# Side-chain replacements in a minibinder against a formate dehydrogenase subunit

The binder covers a largely nonpolar surface on the formate dehydrogenase F4B subunit from Rhizobiaceae. It comprises one face of the target's first helix, the start of the next, and the end of a later helix with its adjoining loop.

Target sequence: MSTAADIEAYFDLVAAHQRRDPALTPLQAGILSGADLGIATDTRTFARALGIAHALVLRELAALVERDVGIRIIRRDERTMRVFYAFNSDG

The binder has 69 residues and lays its first helix across this surface, with its second helix at the edge.

Starting sequence: SLERKIEELNEEYLMVYFQLLLARNNYNRATAAGKPEALIQKYKKAAEKYNKMKKGLKRQFDETEAALQ

All structures and effects on binding described here are computed, not measured. Each variant is compared with the parent, the best design up to that point.

## 1. Methionine 15 to lysine, leucine 22 to valine

Binder Met15 rests against target Leu50 and Gly51, while binder Leu22 grazes target Pro26, Leu27 and Ile52. The pair of replacements is computed to be favorable, and both are carried forward. Lys15 keeps methionine's partners, Val22 grazes only Pro26, and binder Phe18 trades target Gly30 for Pro26. Neither replacement can be credited alone.

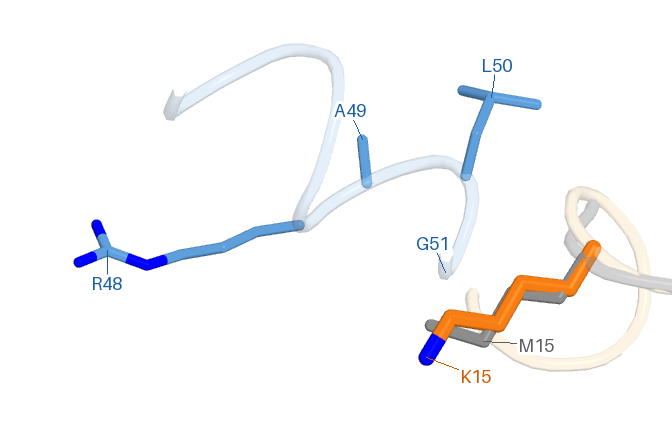
Methionine 15 to lysine beside target Leu50 and Gly51, with the old side chain gray, the new one orange and target residues blue. In every panel, a dashed line is a polar contact in that particular model; the discussion ignores those that don't recur across predictions.

## 2. Lysine 15 to isoleucine

The parent's Lys15 lies along target Leu50 and Gly51. Isoleucine gives a poorer predicted binder. It touches only Leu50, probably because a short, branched side chain cannot reach the loop.

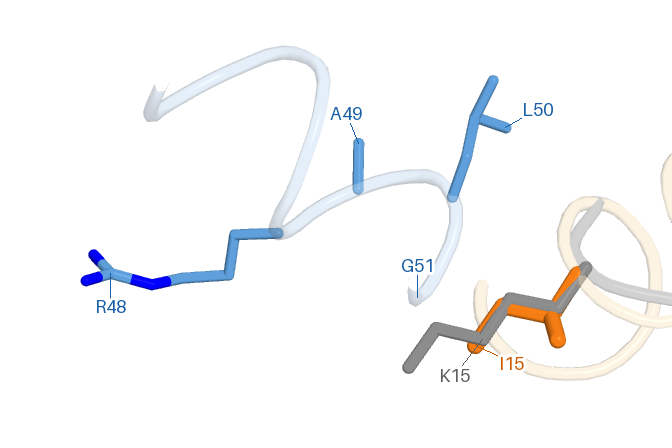
Lysine 15 to isoleucine, with target Arg48 through Gly51.

## 3. Tyrosine 17 to phenylalanine, phenylalanine 18 to methionine

Both original rings touch target Phe11, and binder Phe18 also meets target Pro26, Leu27, Leu50 and Ile52. The modelled interface deteriorates sharply. No reliable bound arrangement emerges. Losing the ring that bridges this hydrophobic cluster is a plausible cause, though the missing tyrosine hydroxyl may contribute.

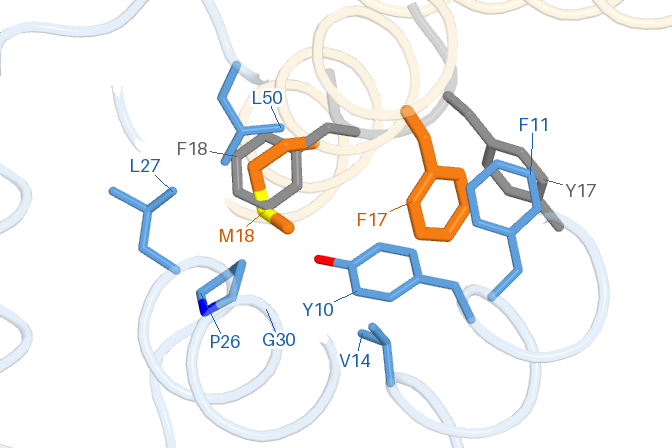
Tyrosine 17 to phenylalanine and phenylalanine 18 to methionine, near target Phe11, Pro26, Leu27 and Leu50.

## 4. Phenylalanine 18 to leucine, asparagine 25 to tyrosine

Binder Phe18 occupies that hydrophobic cluster, and Asn25, two turns along, leans on target Pro26. This variant is a far poorer predicted binder and cannot be placed with confidence. Leucine may underfill the cluster, tyrosine may crowd its rim, or both.

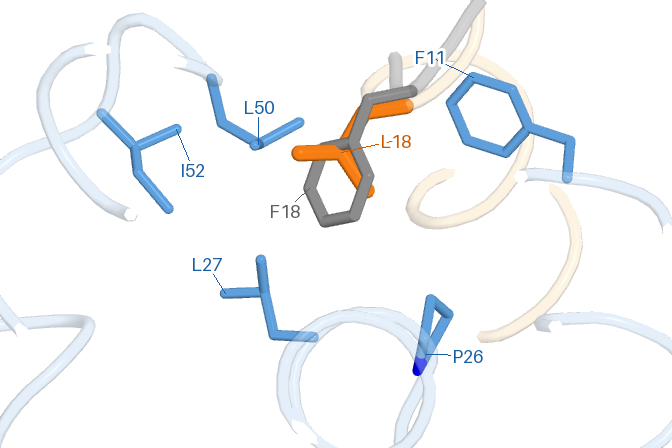
Phenylalanine 18 to leucine among target Phe11, Pro26, Leu27, Leu50 and Ile52.

## 5. Lysine 15 to tryptophan, asparagine 25 to phenylalanine

In the parent, Lys15 contacts target Leu50 and Gly51, and Asn25 contacts target Pro26. Introducing both rings is computed to be strongly unfavorable. Phe25 meets target Thr25 and Pro26, but Trp15 only brushes lysine's partners, and binder Phe18 loses target Ile52. The added bulk may unseat the helix.

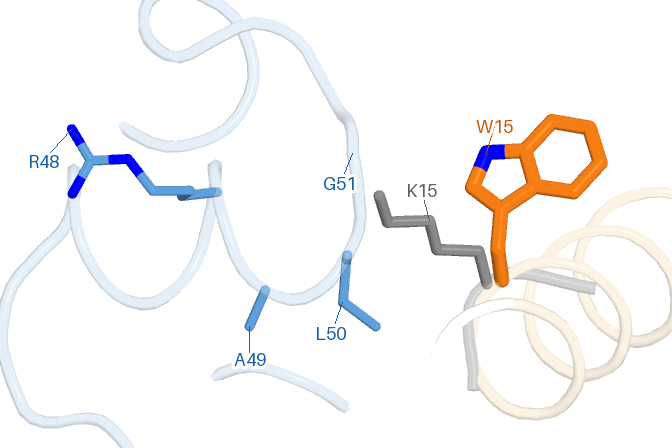
Lysine 15 to tryptophan, with target Arg48 through Gly51.

## 6. Phenylalanine 18 to leucine, lysine 54 to methionine

Binder Phe18 sits among target Phe11, Leu27 and their neighbors, whereas Lys54, on the binder's second helix, scarcely reaches target Glu8. The modelled interface deteriorates severely, leaving no dependable placement. Leucine 18 is shared with variant 4, which casts suspicion on it without isolating it.

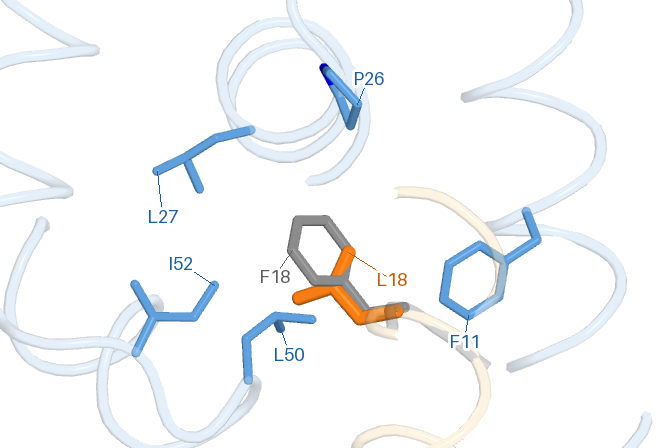
Phenylalanine 18 to leucine, superimposed on the parent's pose, with target Phe11, Leu27, Leu50 and Ile52.

## 7. Lysine 15 to histidine

Binder Lys15 covers target Leu50 and Gly51, where helix turns into loop. Histidine here is computed to be unfavorable. It touches Leu50 and hydrogen-bonds to its backbone but loses Gly51, while binder Asn10 shifts from target Thr3 to Ser2. The new bond apparently does not repay the lost packing.

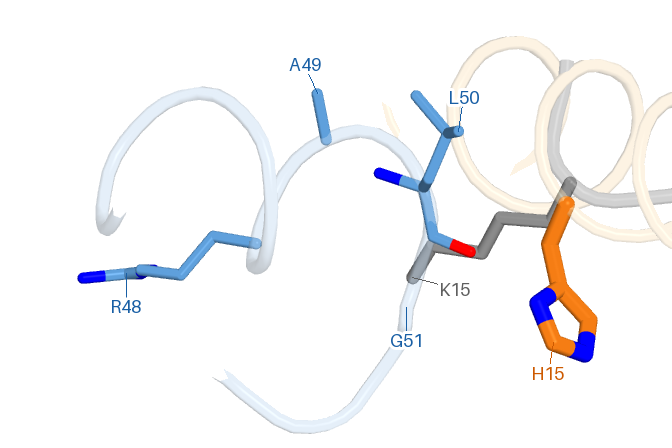
Lysine 15 to histidine beside target Ala49, Leu50 and Gly51.

## 8. Phenylalanine 61 to isoleucine

Phe61, on the binder's second helix, sits against target Ala4. With isoleucine, the modelled interface improves greatly, and this variant becomes the parent. Ile61 keeps the contact, and binder Tyr13 now reaches Ala4 too. The smaller side chain probably lets both helices settle around the alanine.

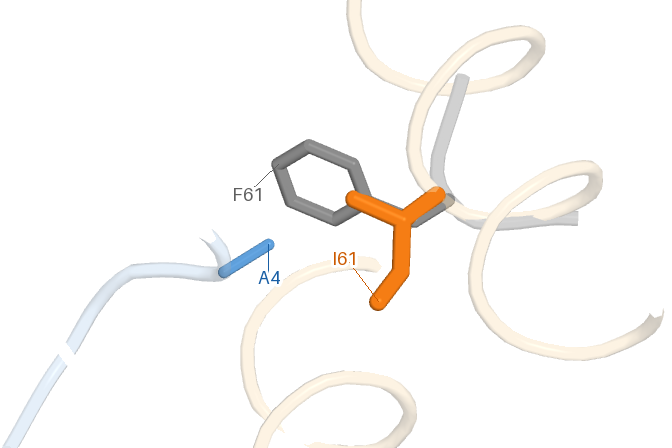
Phenylalanine 61 to isoleucine opposite target Ala4.

## 9. Lysine 15 to glutamate

In this parent, Lys15 touches target Ala49 as well as Leu50 and Gly51. Reversing its charge yields a poorer predicted binder. Glu15 retains Leu50 and Gly51 but loses Ala49. Backbone carbonyls exposed at the end of the target helix may also disfavor a negative charge.

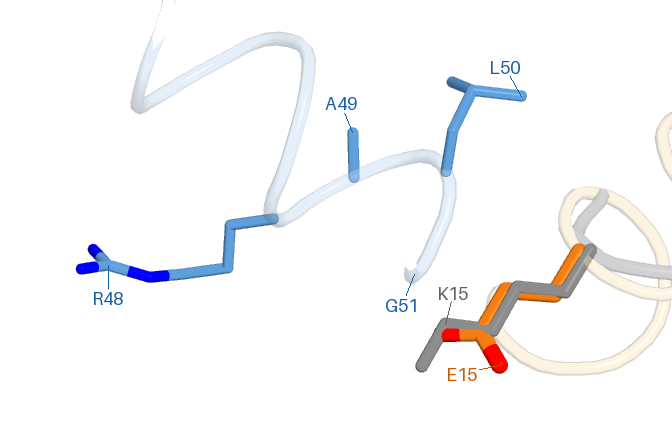
Lysine 15 to glutamate, with target Arg48 through Gly51.

## 10. Lysine 15 to leucine, leucine 21 to lysine

Binder Lys15 spans target Ala49 to Gly51, and binder Leu21 bridges target Phe11 and Pro26. The exchange is computed to be highly unfavorable. Leu15 keeps only Leu50 and Lys21 only Phe11, while binder Leu14 and Lys58 lose target Ala49 and Ala4, respectively. Shorter reach at 15 and a charge against nonpolar surface at 21 could both matter.

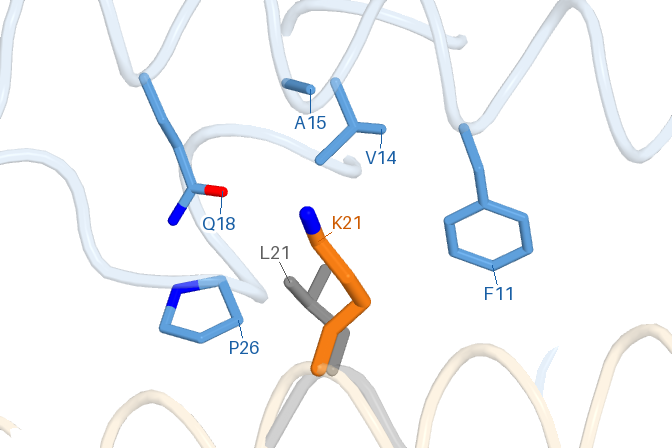
Leucine 21 to lysine near target Phe11, Gln18 and Pro26.

## 11. Phenylalanine 18 to proline, asparagine 25 to glutamine

Binder Phe18 fills the hydrophobic cluster and shares target Pro26 with binder Asn25. The result is a much poorer predicted binder, with no trustworthy docking. Proline is the likelier cause, since it removes the ring and breaks helical hydrogen bonding, but glutamine's part is unresolved.

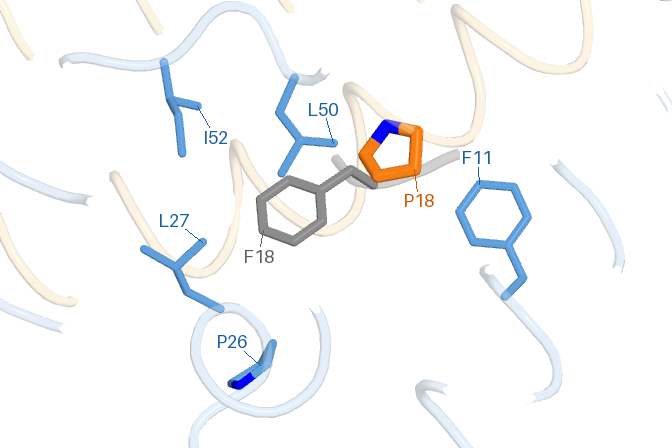
Phenylalanine 18 to proline among target Phe11, Pro26, Leu27, Leu50 and Ile52.

## 12. Asparagine 25 to aspartate, lysine 35 to serine

Binder Asn25 touches target Pro26, while Lys35, in the binder's loop, has no lasting partner on the target. The modelled interface is essentially unchanged, so the parent stays. Asp25, similar in shape to asparagine, keeps Pro26, and Ser35 remains unengaged.

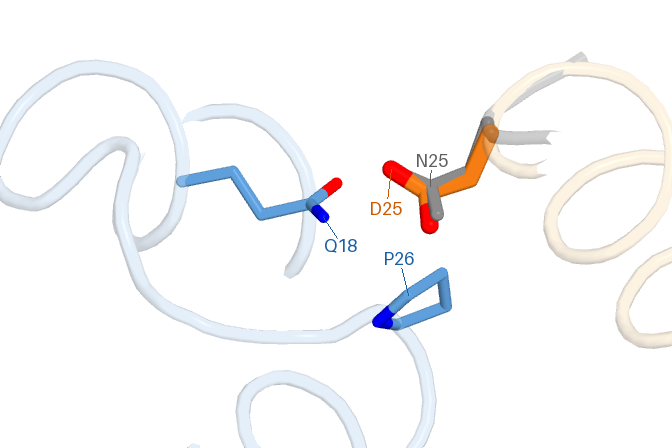
Asparagine 25 to aspartate beside target Gln18 and Pro26.

## 13. Leucine 21 to valine, asparagine 25 to aspartate

The parent's Leu21 contacts target Phe11 and Pro26, and its Asn25 contacts the same proline. This variant is a better predicted binder, and both replacements are kept. Their partners persist, binder Tyr17 gains target Glu8, binder Val22 settles onto Pro26, and binder Arg29 hydrogen-bonds to the backbone of target Leu24. Aspartate appears neutral in variant 12, so the smaller valine may be allowing a closer approach, though the two could cooperate.

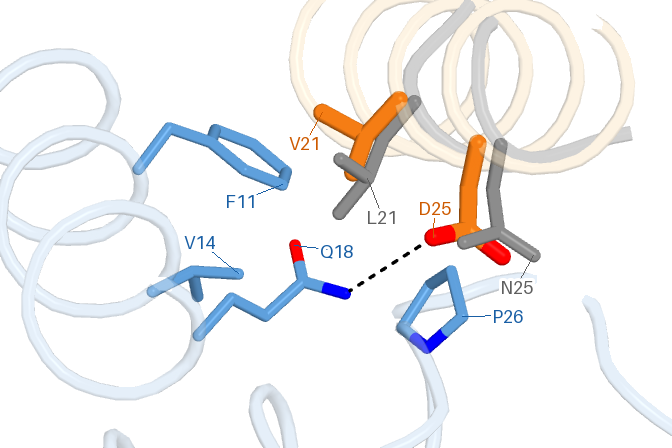
Leucine 21 to valine and asparagine 25 to aspartate, with target Phe11, Val14, Gln18 and Pro26.

## 14. Asparagine 10 to histidine, phenylalanine 18 to valine

Binder Asn10 hydrogen-bonds to the target backbone at Ser2 and Ala4 and touches Thr3 and Ile7; binder Phe18 spans the hydrophobic cluster. The modelled interface deteriorates markedly. His10 keeps Ser2 and Thr3 but loses Ala4 and Ile7, and Val18 reaches only target Phe11 and Leu50. Binder Val22 and Ile61 also lose their contacts, suggesting that the two replacements together loosen both ends.

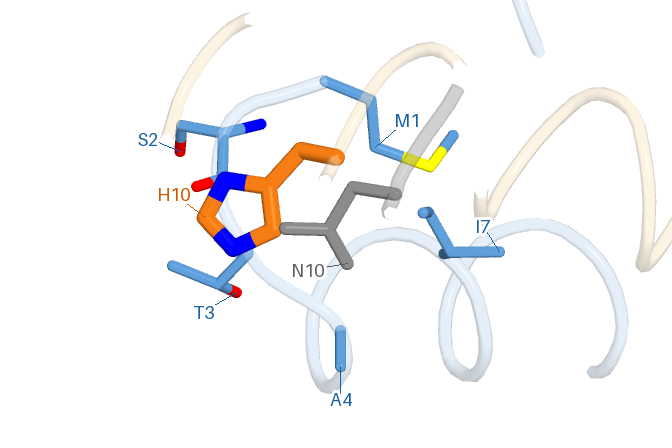
Asparagine 10 to histidine beside target Ser2, Thr3, Ala4 and Ile7.

## 15. Leucine 14 to lysine

Binder Leu14 nestles among target Met1, Ile7, Tyr10, Phe11, Ala49 and Leu50. Lysine is computed to be unfavorable. It gains a hydrogen bond to the Ala49 backbone but gives up Tyr10, Phe11 and Leu50, and binder Lys15 loses Ala49. A branched nonpolar side chain seems to fill this hollow better.

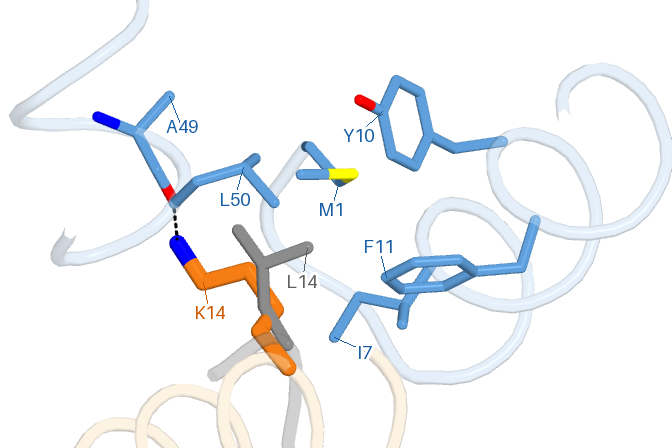
Leucine 14 to lysine among target Ile7, Tyr10, Phe11, Ala49 and Leu50.

## 16. Lysine 15 to arginine, aspartate 25 to leucine

Binder Lys15 runs along target Ala49 to Gly51, and binder Asp25 rests on target Pro26. Together the replacements make a poorer predicted binder. Leu25 keeps Pro26, while Arg15 hydrogen-bonds to the backbone of target Arg48 and Ala49 but lies against Leu50 alone. Lost packing at 15 may again be responsible, although leucine could share the cost.

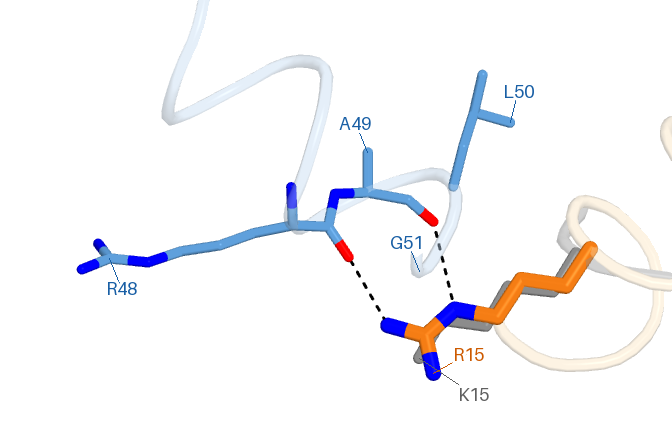
Lysine 15 to arginine, with target Arg48 through Gly51.

## The resulting design and what the predictions favor

Variant 13 is the best overall, a far better predicted binder than the start, with a confidently modelled interface. It carries the replacements Lys15, Val21, Val22, Asp25 and Ile61.

Final sequence: SLERKIEELNEEYLKVYFQLVVARDNYNRATAAGKPEALIQKYKKAAEKYNKMKKGLKRQIDETEAALQ

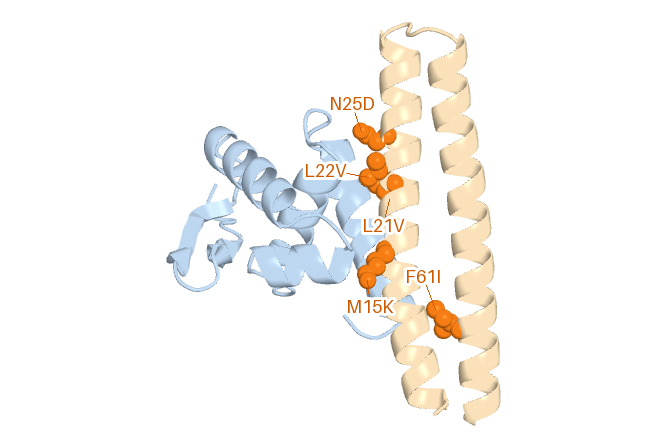
The final complex, with the target pale blue, the binder pale orange and side chains that differ from the start as orange spheres.

The predictions favor a hydrophobic center on the binder's first helix: leucine at 14 between target Ile7, Phe11 and Leu50, and phenylalanine at 18 bridging target Phe11, Pro26, Leu27, Leu50 and Ile52. Binder Tyr13 and Tyr17 flank this center along the target's first helix, while binder Asn10 and Arg29 hydrogen-bond to target backbone at either end.

Around that center, they favor compact nonpolar side chains, most clearly isoleucine at 61 against target Ala4 and, more tentatively, valines at 21 and 22 against target Pro26. Binder position 25 accepts asparagine or aspartate. At 15, lysine is preferred, apparently for its reach along target Ala49 to Gly51.

They disfavor lysine at 14 and perhaps at 21, large rings at 15 and 25 together, and hydrogen bonds gained at the expense of packing. Above all, they favor keeping binder Phe18: although it is never replaced alone, every variant lacking it is a far poorer predicted binder.